# Nanobody designs against 8-oxo-dGTP diphosphatase

The target is 8-oxo-dGTP diphosphatase from Candidatus Roizmanbacteria.

Target sequence: MYEQYLIVYCLAAFIIDSKNRILIVKKSSSEQIDAGMWVVPGGKVHQDEHVVDALKREVKEEVGLSVVSFQWIGEDVFKNSGKYFHGAHFMCKVKSSKKIVLENKLEDFRWITKNEVDGFQIPKGIKRDILNVFKNYRLQ

Starting nanobody, numbered sequentially rather than by an antibody scheme: QVQLQESGGGLVQAGGSLRLSCAVSGITFSGSSMYWYRQAPGKQRELVAIITKKGSIDYADSAKGRFTISRDNTKNTVYLQMDNLKPEDTAVYYCNALYDSLEYWGQGTQVTVSS

Here is the predicted structure of the unmutated complex.
């Protein structure tokens, strides 16, 4: 016998370019989670969708980039609005970083270096994860 | 032919104020997000303030409460009002625009704060 509760499966994409920078995006102030903050691309895994397919879809939809390689780097679990969110975190490389096409709900983007991270308004948990990527994971 | 021209830098005593301006040409200014960066001697360039094309504003922690970013789309100009200046604010201040997924940089204006 087991309990039923709502789980939202989601992902975060830590996209690294050839200049060792990570892509951050500014959320609209009308968003429910981290409104107006700088975050990494990500979103929900759809019903009947494999997480890697969701990763590629979300990155393409939100920032117009094509993922060519990825590595699972961890997870986050949190509760919001009565739902449990389980987030898979991926470090990613893309085919080309030259052209960003933002989804309408995103206001802006930046490719940032490790030294720039503290200058942006990034949620504490996401900032920690970005710094961990810079510290522990190799390009290529 | 995109040009970002900063002005308003100079020498000021600690506690004083300066207003930086950045005049922008060669893009549709109202469609750009505008940034101020600074670089002190021997240090890496750091973000100071952001005003997006939609008018949203962010400040780096070092700037909060002392600096105010604003834009005037009729004059194609972004401003940085800097109050209560400290010697630590001594740097070259750069204007940066993000337009159509491309970045453009000004040449910078020197701000020197004496004690």
């Amino acid at each position: 016998m087991y309990e039923q509760y709502l789980i939202v499966y989601c992902l975060a994409a830590f996209i690294i370019d050839s200049k060792n920078r990570i892509l951050i995006v500014k959320k609209s102030s009308s968003e429910q989670i981290d409104a107006g903050m700088w975050v990494v691309p990500g979103g929900k895994v759809h019903q009947d969708e494999h997480v890697v397919d969701a990763l590629k879809r979300e990155v393409k939809e939100e920032v117009g980039l094509s993922v060519v390689s990825f590595q699972w780097i961890g997870e986050d679990v949190f509760k919001n609005s009565g739902k449990y969110f389980h987030g898979a975190h991926f470090m990613c490389k893309v085919k080309s970083s030259k052209k960003i096409v933002l989804e309408n709900k995103l206001e802006d983007f930046r490719w940032i270096t490790k030294n720039e991270v503290d200058g942006f308004q990034i949620p504490k948990g996401i900032k920690r994860d970005i710094l961990n990527v810079f510290k522990n994971y190799r390009l290529q | 032919q995109v040009q970002l021209q900063e002005s308003g830098g100079g020498l000021v005593q600690a506690g004083g104020s300066l207003r930086l301006s950045c005049a922008v040409s060669g893009i549709t200014f109202s469609g750009s997000s505008m940034y101020w960066y600074r670089q002190a001697p021997g240090k890496q360039r750091e973000l100071v303030a952001i005003i997006t094309k939609k008018g949203s504003i962010d400040y780096a922690d070092s700037a909060k409460g002392r600096f105010t970013i604003s834009r005037d789309n009729t004059k194609n100009t972004v401003y940085l009002q800097m109050d209560n200046l400290k010697p630590e604010d001594t740097a070259v201040y750069y204007c940066n625009a993000l337009y159509d997924s491309l970045e453009y940089w000004g040449q910078g204006t020197q701000v020197t704060v004496s004690s």

All structures and binding outcomes here are computed, not measured.

## L to H at position 98, S to R at position 101

Do these CDR3 replacements weaken or strengthen the starting binder's association with the target? They are predicted to weaken it greatly.

Originally, binder L98 rests against target F109, and binder S101 hydrogen-bonds to the backbone of target I100. The new design has no reliable pose. Arginine may be unwelcome near target K98 and K99, but neither replacement is tested alone. Both are dropped.

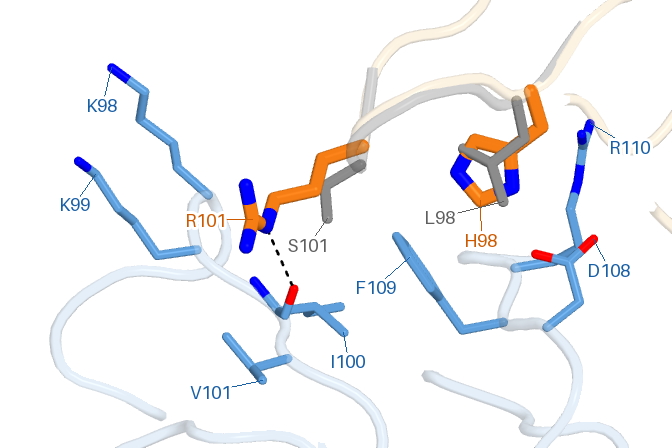
L to H at position 98 and S to R at position 101 near target I100 and F109, with old side chains gray, new ones orange and target residues blue. Dashes in these pictures mark polar contacts in a single prediction; the discussion ignores those that don't recur across predictions.

## I to T at position 50, S to N at position 56, N to S at position 96

If only these replacements were made to the starting design, would binding remain the same? No, predicted binding would fall sharply.

In CDR2, I50 lies against target W38 and F120, and S56 hydrogen-bonds to target E107. In CDR3, N96 hydrogen-bonds to target R110. Afterward, the binder's placement is uncertain. Threonine plausibly covers the aromatic pair less well, and serine may fall short of the arginine.

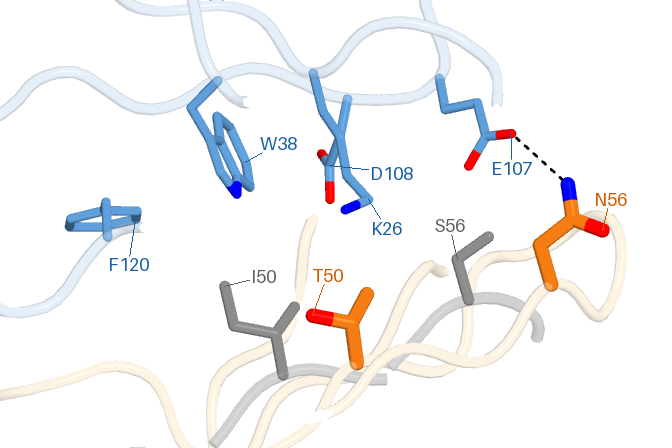
I to T at position 50 and S to N at position 56 near target W38, E107 and F120.

## S to T at position 33, S to Y at position 56

How does this pair alter the starting design's interaction with the target? The modelled interaction is greatly diminished.

S33 in CDR1 and S56 in CDR2 hydrogen-bond to target D108 and E107, respectively. Both replacements keep a hydroxyl, yet no dependable pose emerges, perhaps because larger side chains cannot aim it at these acids.

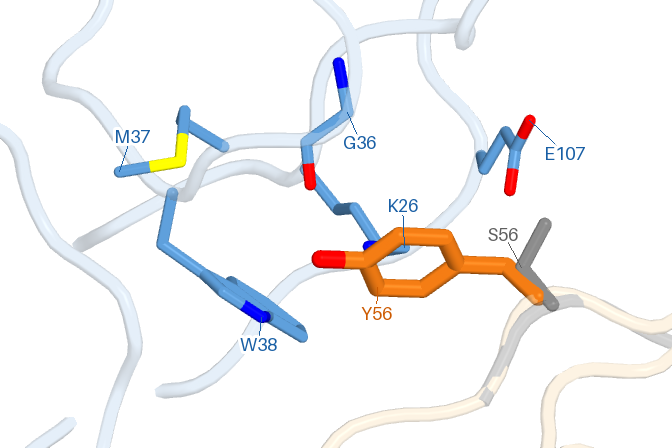
S to Y at position 56, overlaid on the earlier pose near target K26 and E107.

## Y to Q at position 35, S to H at position 56, S to I at position 101

Do these replacements make the starting design bind better? No, it is predicted to bind far worse.

Y35 in CDR1 hydrogen-bonds to target D108 and leans on target R110. Glutamine lacks its ring, and both serines give up hydrogen-bonding hydroxyls. Without a trustworthy new pose, any of these losses could be responsible.

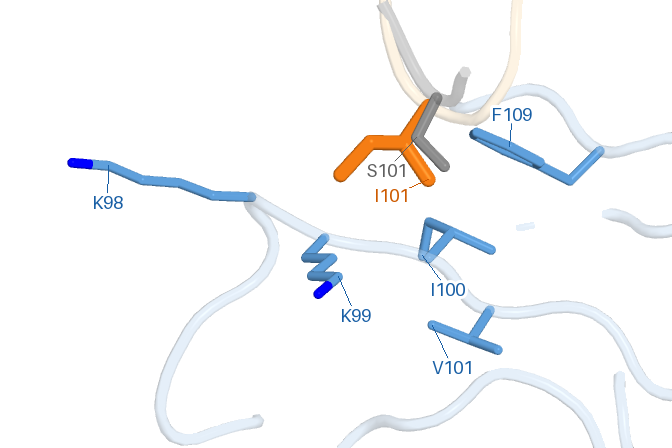
S to I at position 101, overlaid on the earlier pose near target K99 and I100.

## T to S at position 28, G to S at position 31, D to N at position 58

Does this combination weaken or strengthen the starting association? It greatly weakens it in the prediction.

Neither CDR1 residue, T28 or G31, touches the target consistently. D58 in CDR2, however, forms a salt bridge with target K26, hydrogen-bonds to target W38 and touches target Q121. Losing its charge is the likeliest cause, though the new complex is too uncertain to confirm that.

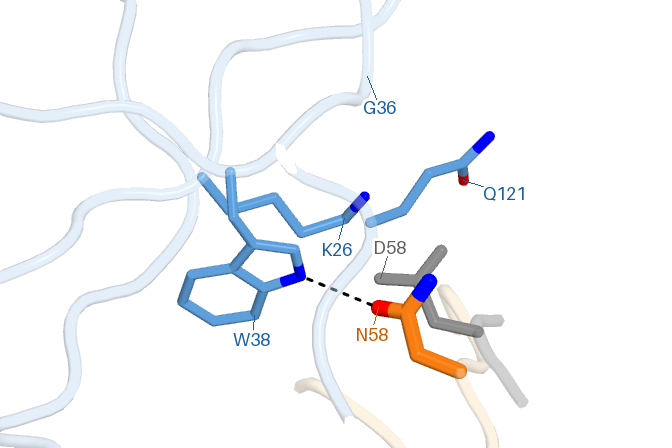
D to N at position 58 near target K26, W38 and Q121.

## T to K at position 52

If T to K at position 52 were the only difference from the start, would binding remain the same? No, computed binding would drop steeply.

T52 in CDR2 nestles against target K26 and D108. With lysine there, the binder cannot be placed reliably. The long, positive side chain may crowd the site and repel target K26.

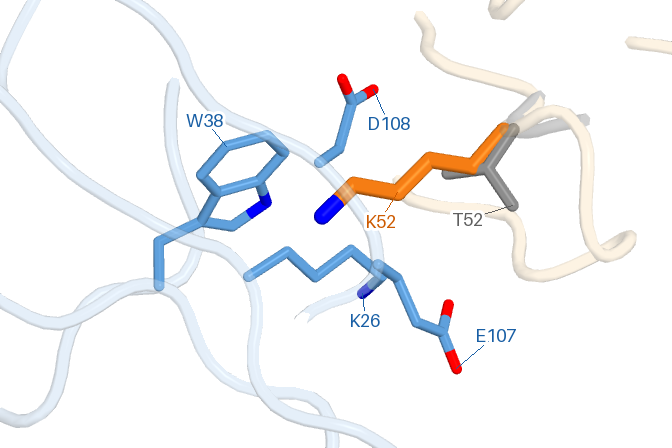
T to K at position 52, overlaid on the earlier pose near target K26 and D108.

## K to A at position 54

How does K to A at position 54 alter the starting interaction? The predicted interaction is diminished.

K54 in CDR2 lies along target E107, which alanine only grazes. Lysine's reach, and possibly its positive charge, seem to suit this acidic neighbor, so it stays.

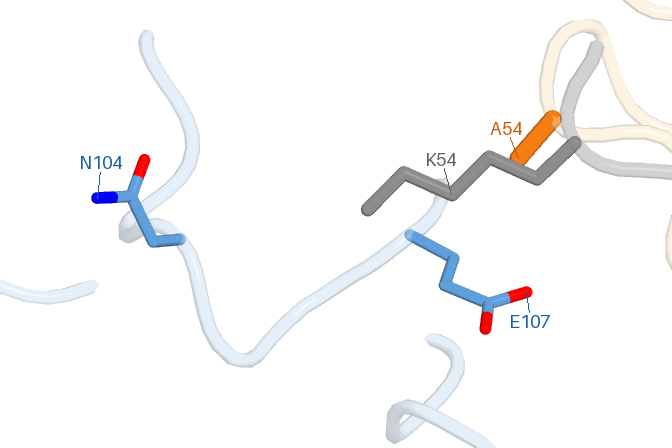
K to A at position 54 near target N104 and E107.

## S to H at position 33, L to H at position 98, S to I at position 101

Does this trio improve on the starting design? No, it is expected to bind much worse.

The original side chains engage target D108, F109 and the backbone of target I100, respectively. No convincing pose remains. Exchanging two small hydrogen-bonding residues for bulkier ones may spoil the fit, but the three effects cannot be separated.

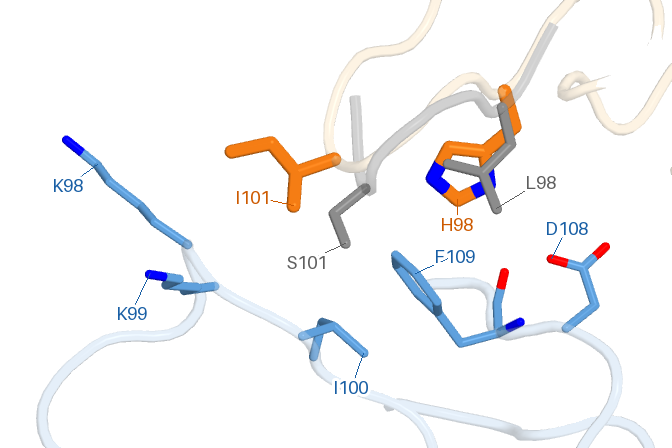
L to H at position 98 and S to I at position 101 near target I100 and F109.

## K to L at position 53, S to D at position 56

Do these CDR2 replacements weaken or strengthen association? They weaken the modelled association severely.

Binder K53 brushes target E107, while binder S56 hydrogen-bonds to it. The new arrangement is unresolved, but making the loop more negative probably repels target E107 and D108. The starting sequence remains the best design so far.

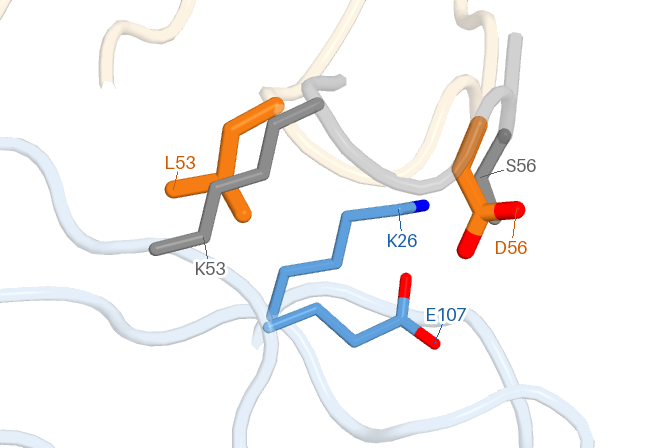
K to L at position 53 and S to D at position 56 near target K26 and E107.

## L to Q at position 98

If L to Q at position 98 were the only difference from the start, would binding remain the same? No, predicted binding would increase.

Glutamine keeps leucine's contact with target F109 and adds a hydrogen bond to that residue's backbone. Its amide apparently satisfies a polar group that leucine cannot. This becomes the best design so far, and binder Q98 is carried forward.

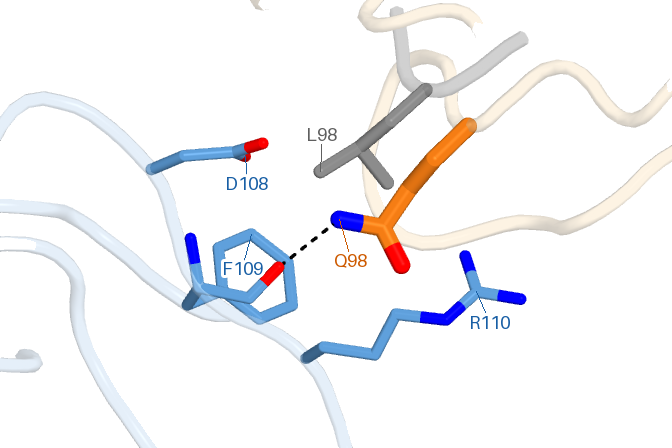
L to Q at position 98 near target D108, F109 and R110.

## S to R at position 56, S to Y at position 101

How does this pair alter the Q98 design's interaction with the target? The computed interaction is greatly diminished.

Binder S56 touches target K26 and hydrogen-bonds to target E107, while binder S101 bonds to the backbone of target I100. The replacements leave no credible pose and are discarded. Both add considerable bulk, and arginine may also repel target K26.

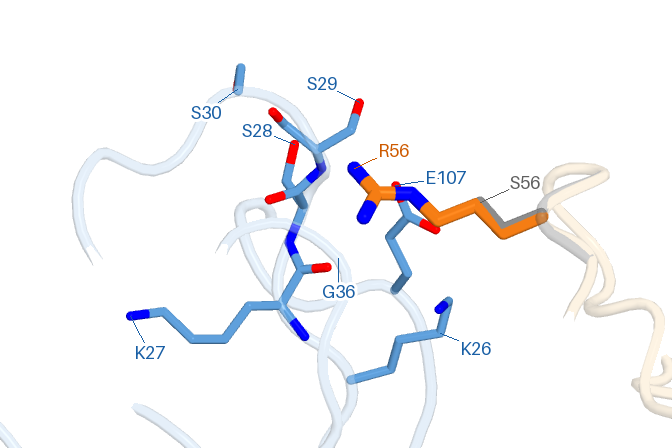
S to R at position 56, overlaid on the earlier pose near target K26 and E107.

## S to T at position 56, Y to M at position 59, D to G at position 100

Do these replacements make the Q98 design bind better? No, it is predicted to bind worse.

In CDR2, T56 preserves serine's contacts, and M59 keeps a backbone hydrogen bond to target Q121. In CDR3, glycine forfeits D100's salt bridge with target K99 and only skims target F109. That loss, perhaps with a looser loop, could explain the decline.

Elsewhere, binder Y35 gains contact with target F120, but binder T52 and Q98 lose their packing against target D108 and F109, respectively. Binder K64 also loses a hydrogen bond to target Q121. None of the replacements is kept.

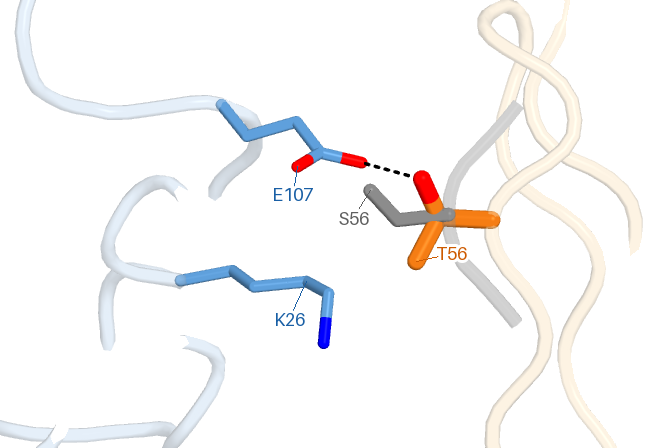
S to T at position 56 near target K26 and E107.

## T to N at position 52, Q to N at position 98, E to K at position 103

Does this combination weaken or strengthen the Q98 design's association? It is predicted to weaken it greatly.

E103 in CDR3 forms salt bridges with target R21 and R110, so lysine probably turns attraction into repulsion. Binder N98 may also be too short to reach the backbone of target F109, and binder N52 may fit poorly against target K26 and D108. The new pose is too doubtful to distinguish these explanations.

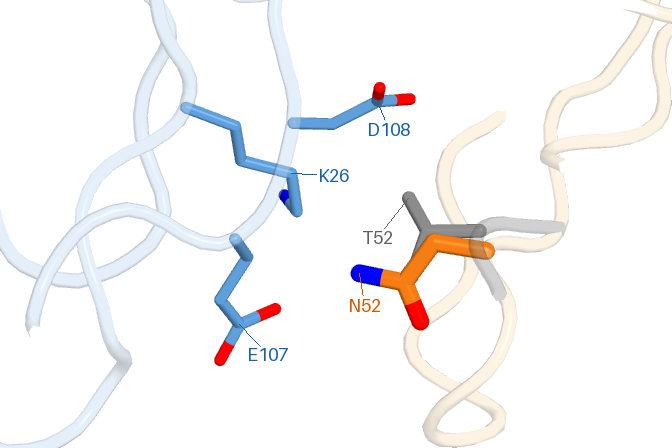
T to N at position 52, overlaid on the earlier pose near target K26 and D108.

## Y to F at position 35, I to Y at position 50, Q to L at position 98

If these were the only differences from the Q98 design, would binding remain the same? No, modelled binding would decrease sharply.

Restoring leucine undoes the earlier gain at target F109. Binder F35 lacks the hydroxyl to bond with target D108, and binder Y50 may crowd target W38 and F120. No clear pose emerges, and the Q98 design is retained.

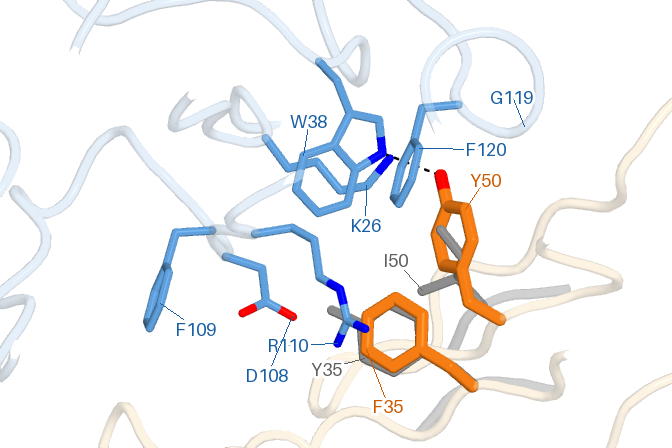
Y to F at position 35 and I to Y at position 50 near target W38, D108 and F120.

## S to N at position 101, E to D at position 103

How do these CDR3 replacements alter the Q98 design's interaction? The predicted interaction is enhanced.

Binder N101 keeps the hydrogen bond to the backbone of target I100 and now also rests against target K98, K99 and I100. The shorter D103 retains the salt bridge with target R110 but loses the one with target R21. Binder Q98 gains a hydrogen bond to target R110. A closer-fitting loop may outweigh the lost bridge, though neither replacement can take sole credit. Both are carried forward.

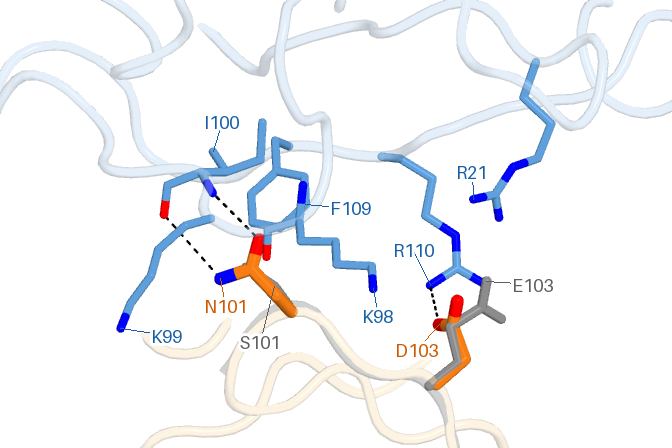
S to N at position 101 and E to D at position 103 near target R21, I100 and R110.

## T to G at position 52, N to Y at position 96, N to T at position 101

Do these replacements make the best design so far bind better? Yes, predicted binding goes up.

Binder Y96 hydrogen-bonds to target R110, as asparagine does, and adds packing, which suits an aromatic ring beside arginine. Binder G52 gives up threonine's packing and scarcely reaches target D108. Binder T101 loses the bond to target I100, instead touching target S97 and K98 and bonding through its own backbone to target K19 and R21.

Binder K53 gains a salt bridge with target D108, possibly because glycine makes room, while binder S56 and Q98 settle against target K26 and R110, respectively. Binder Y35 and Y37 lose hydrogen bonds to target D108 and E116, and binder Q44 leaves target N115. All three replacements are kept, their individual contributions unknown.

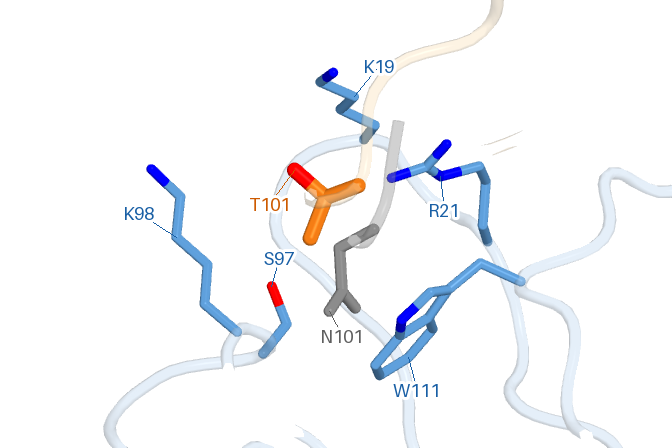
N to T at position 101 near target K19, R21, S97 and K98, with the old binder overlaid on the new pose.

## What this target wants from a binder

The best design overall carries G52, Y96, Q98, T101 and D103. It has a confidently modelled interface and is predicted to bind far better than the start.

Final sequence: QVQLQESGGGLVQAGGSLRLSCAVSGITFSGSSMYWYRQAPGKQRELVAIIGKKGSIDYADSAKGRFTISRDNTKNTVYLQMDNLKPEDTAVYYCYAQYDTLDYWGQGTQVTVSS

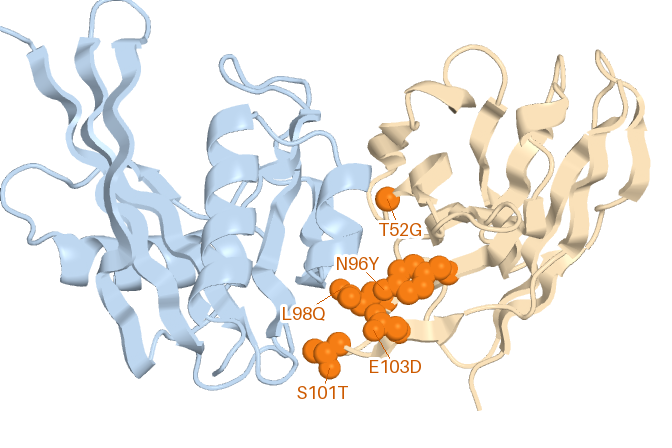
The final complex, with the target pale blue, the binder pale orange and side chains that differ from the start as orange spheres.

Around target R110, the predictions favor tyrosines at binder positions 35, 37 and 96. They favor an acid at position 103, which pairs with target R21 in the final complex. Glutamine at position 98, the only gain shown in isolation, combines packing with a hydrogen bond to the target backbone, finally at W111. Position 101 appears to suit modest polar side chains.

Near target E107 and D108, the predictions favor serines at binder positions 33 and 56, lysines at 53 and 54, and glycine or threonine at 52. Binder D58 complements target K26, while hydrophobic binder residues L47 and I50 cover the patch formed by target W38, G119 and F120.

Single replacements argue against lysine at position 52 and alanine at 54. Less directly, predictions for the combined designs discourage bulky residues at 33, 56 and 101, a more negative CDR2 beside the target's acids, and removing the negative charge at 58, 100 or 103.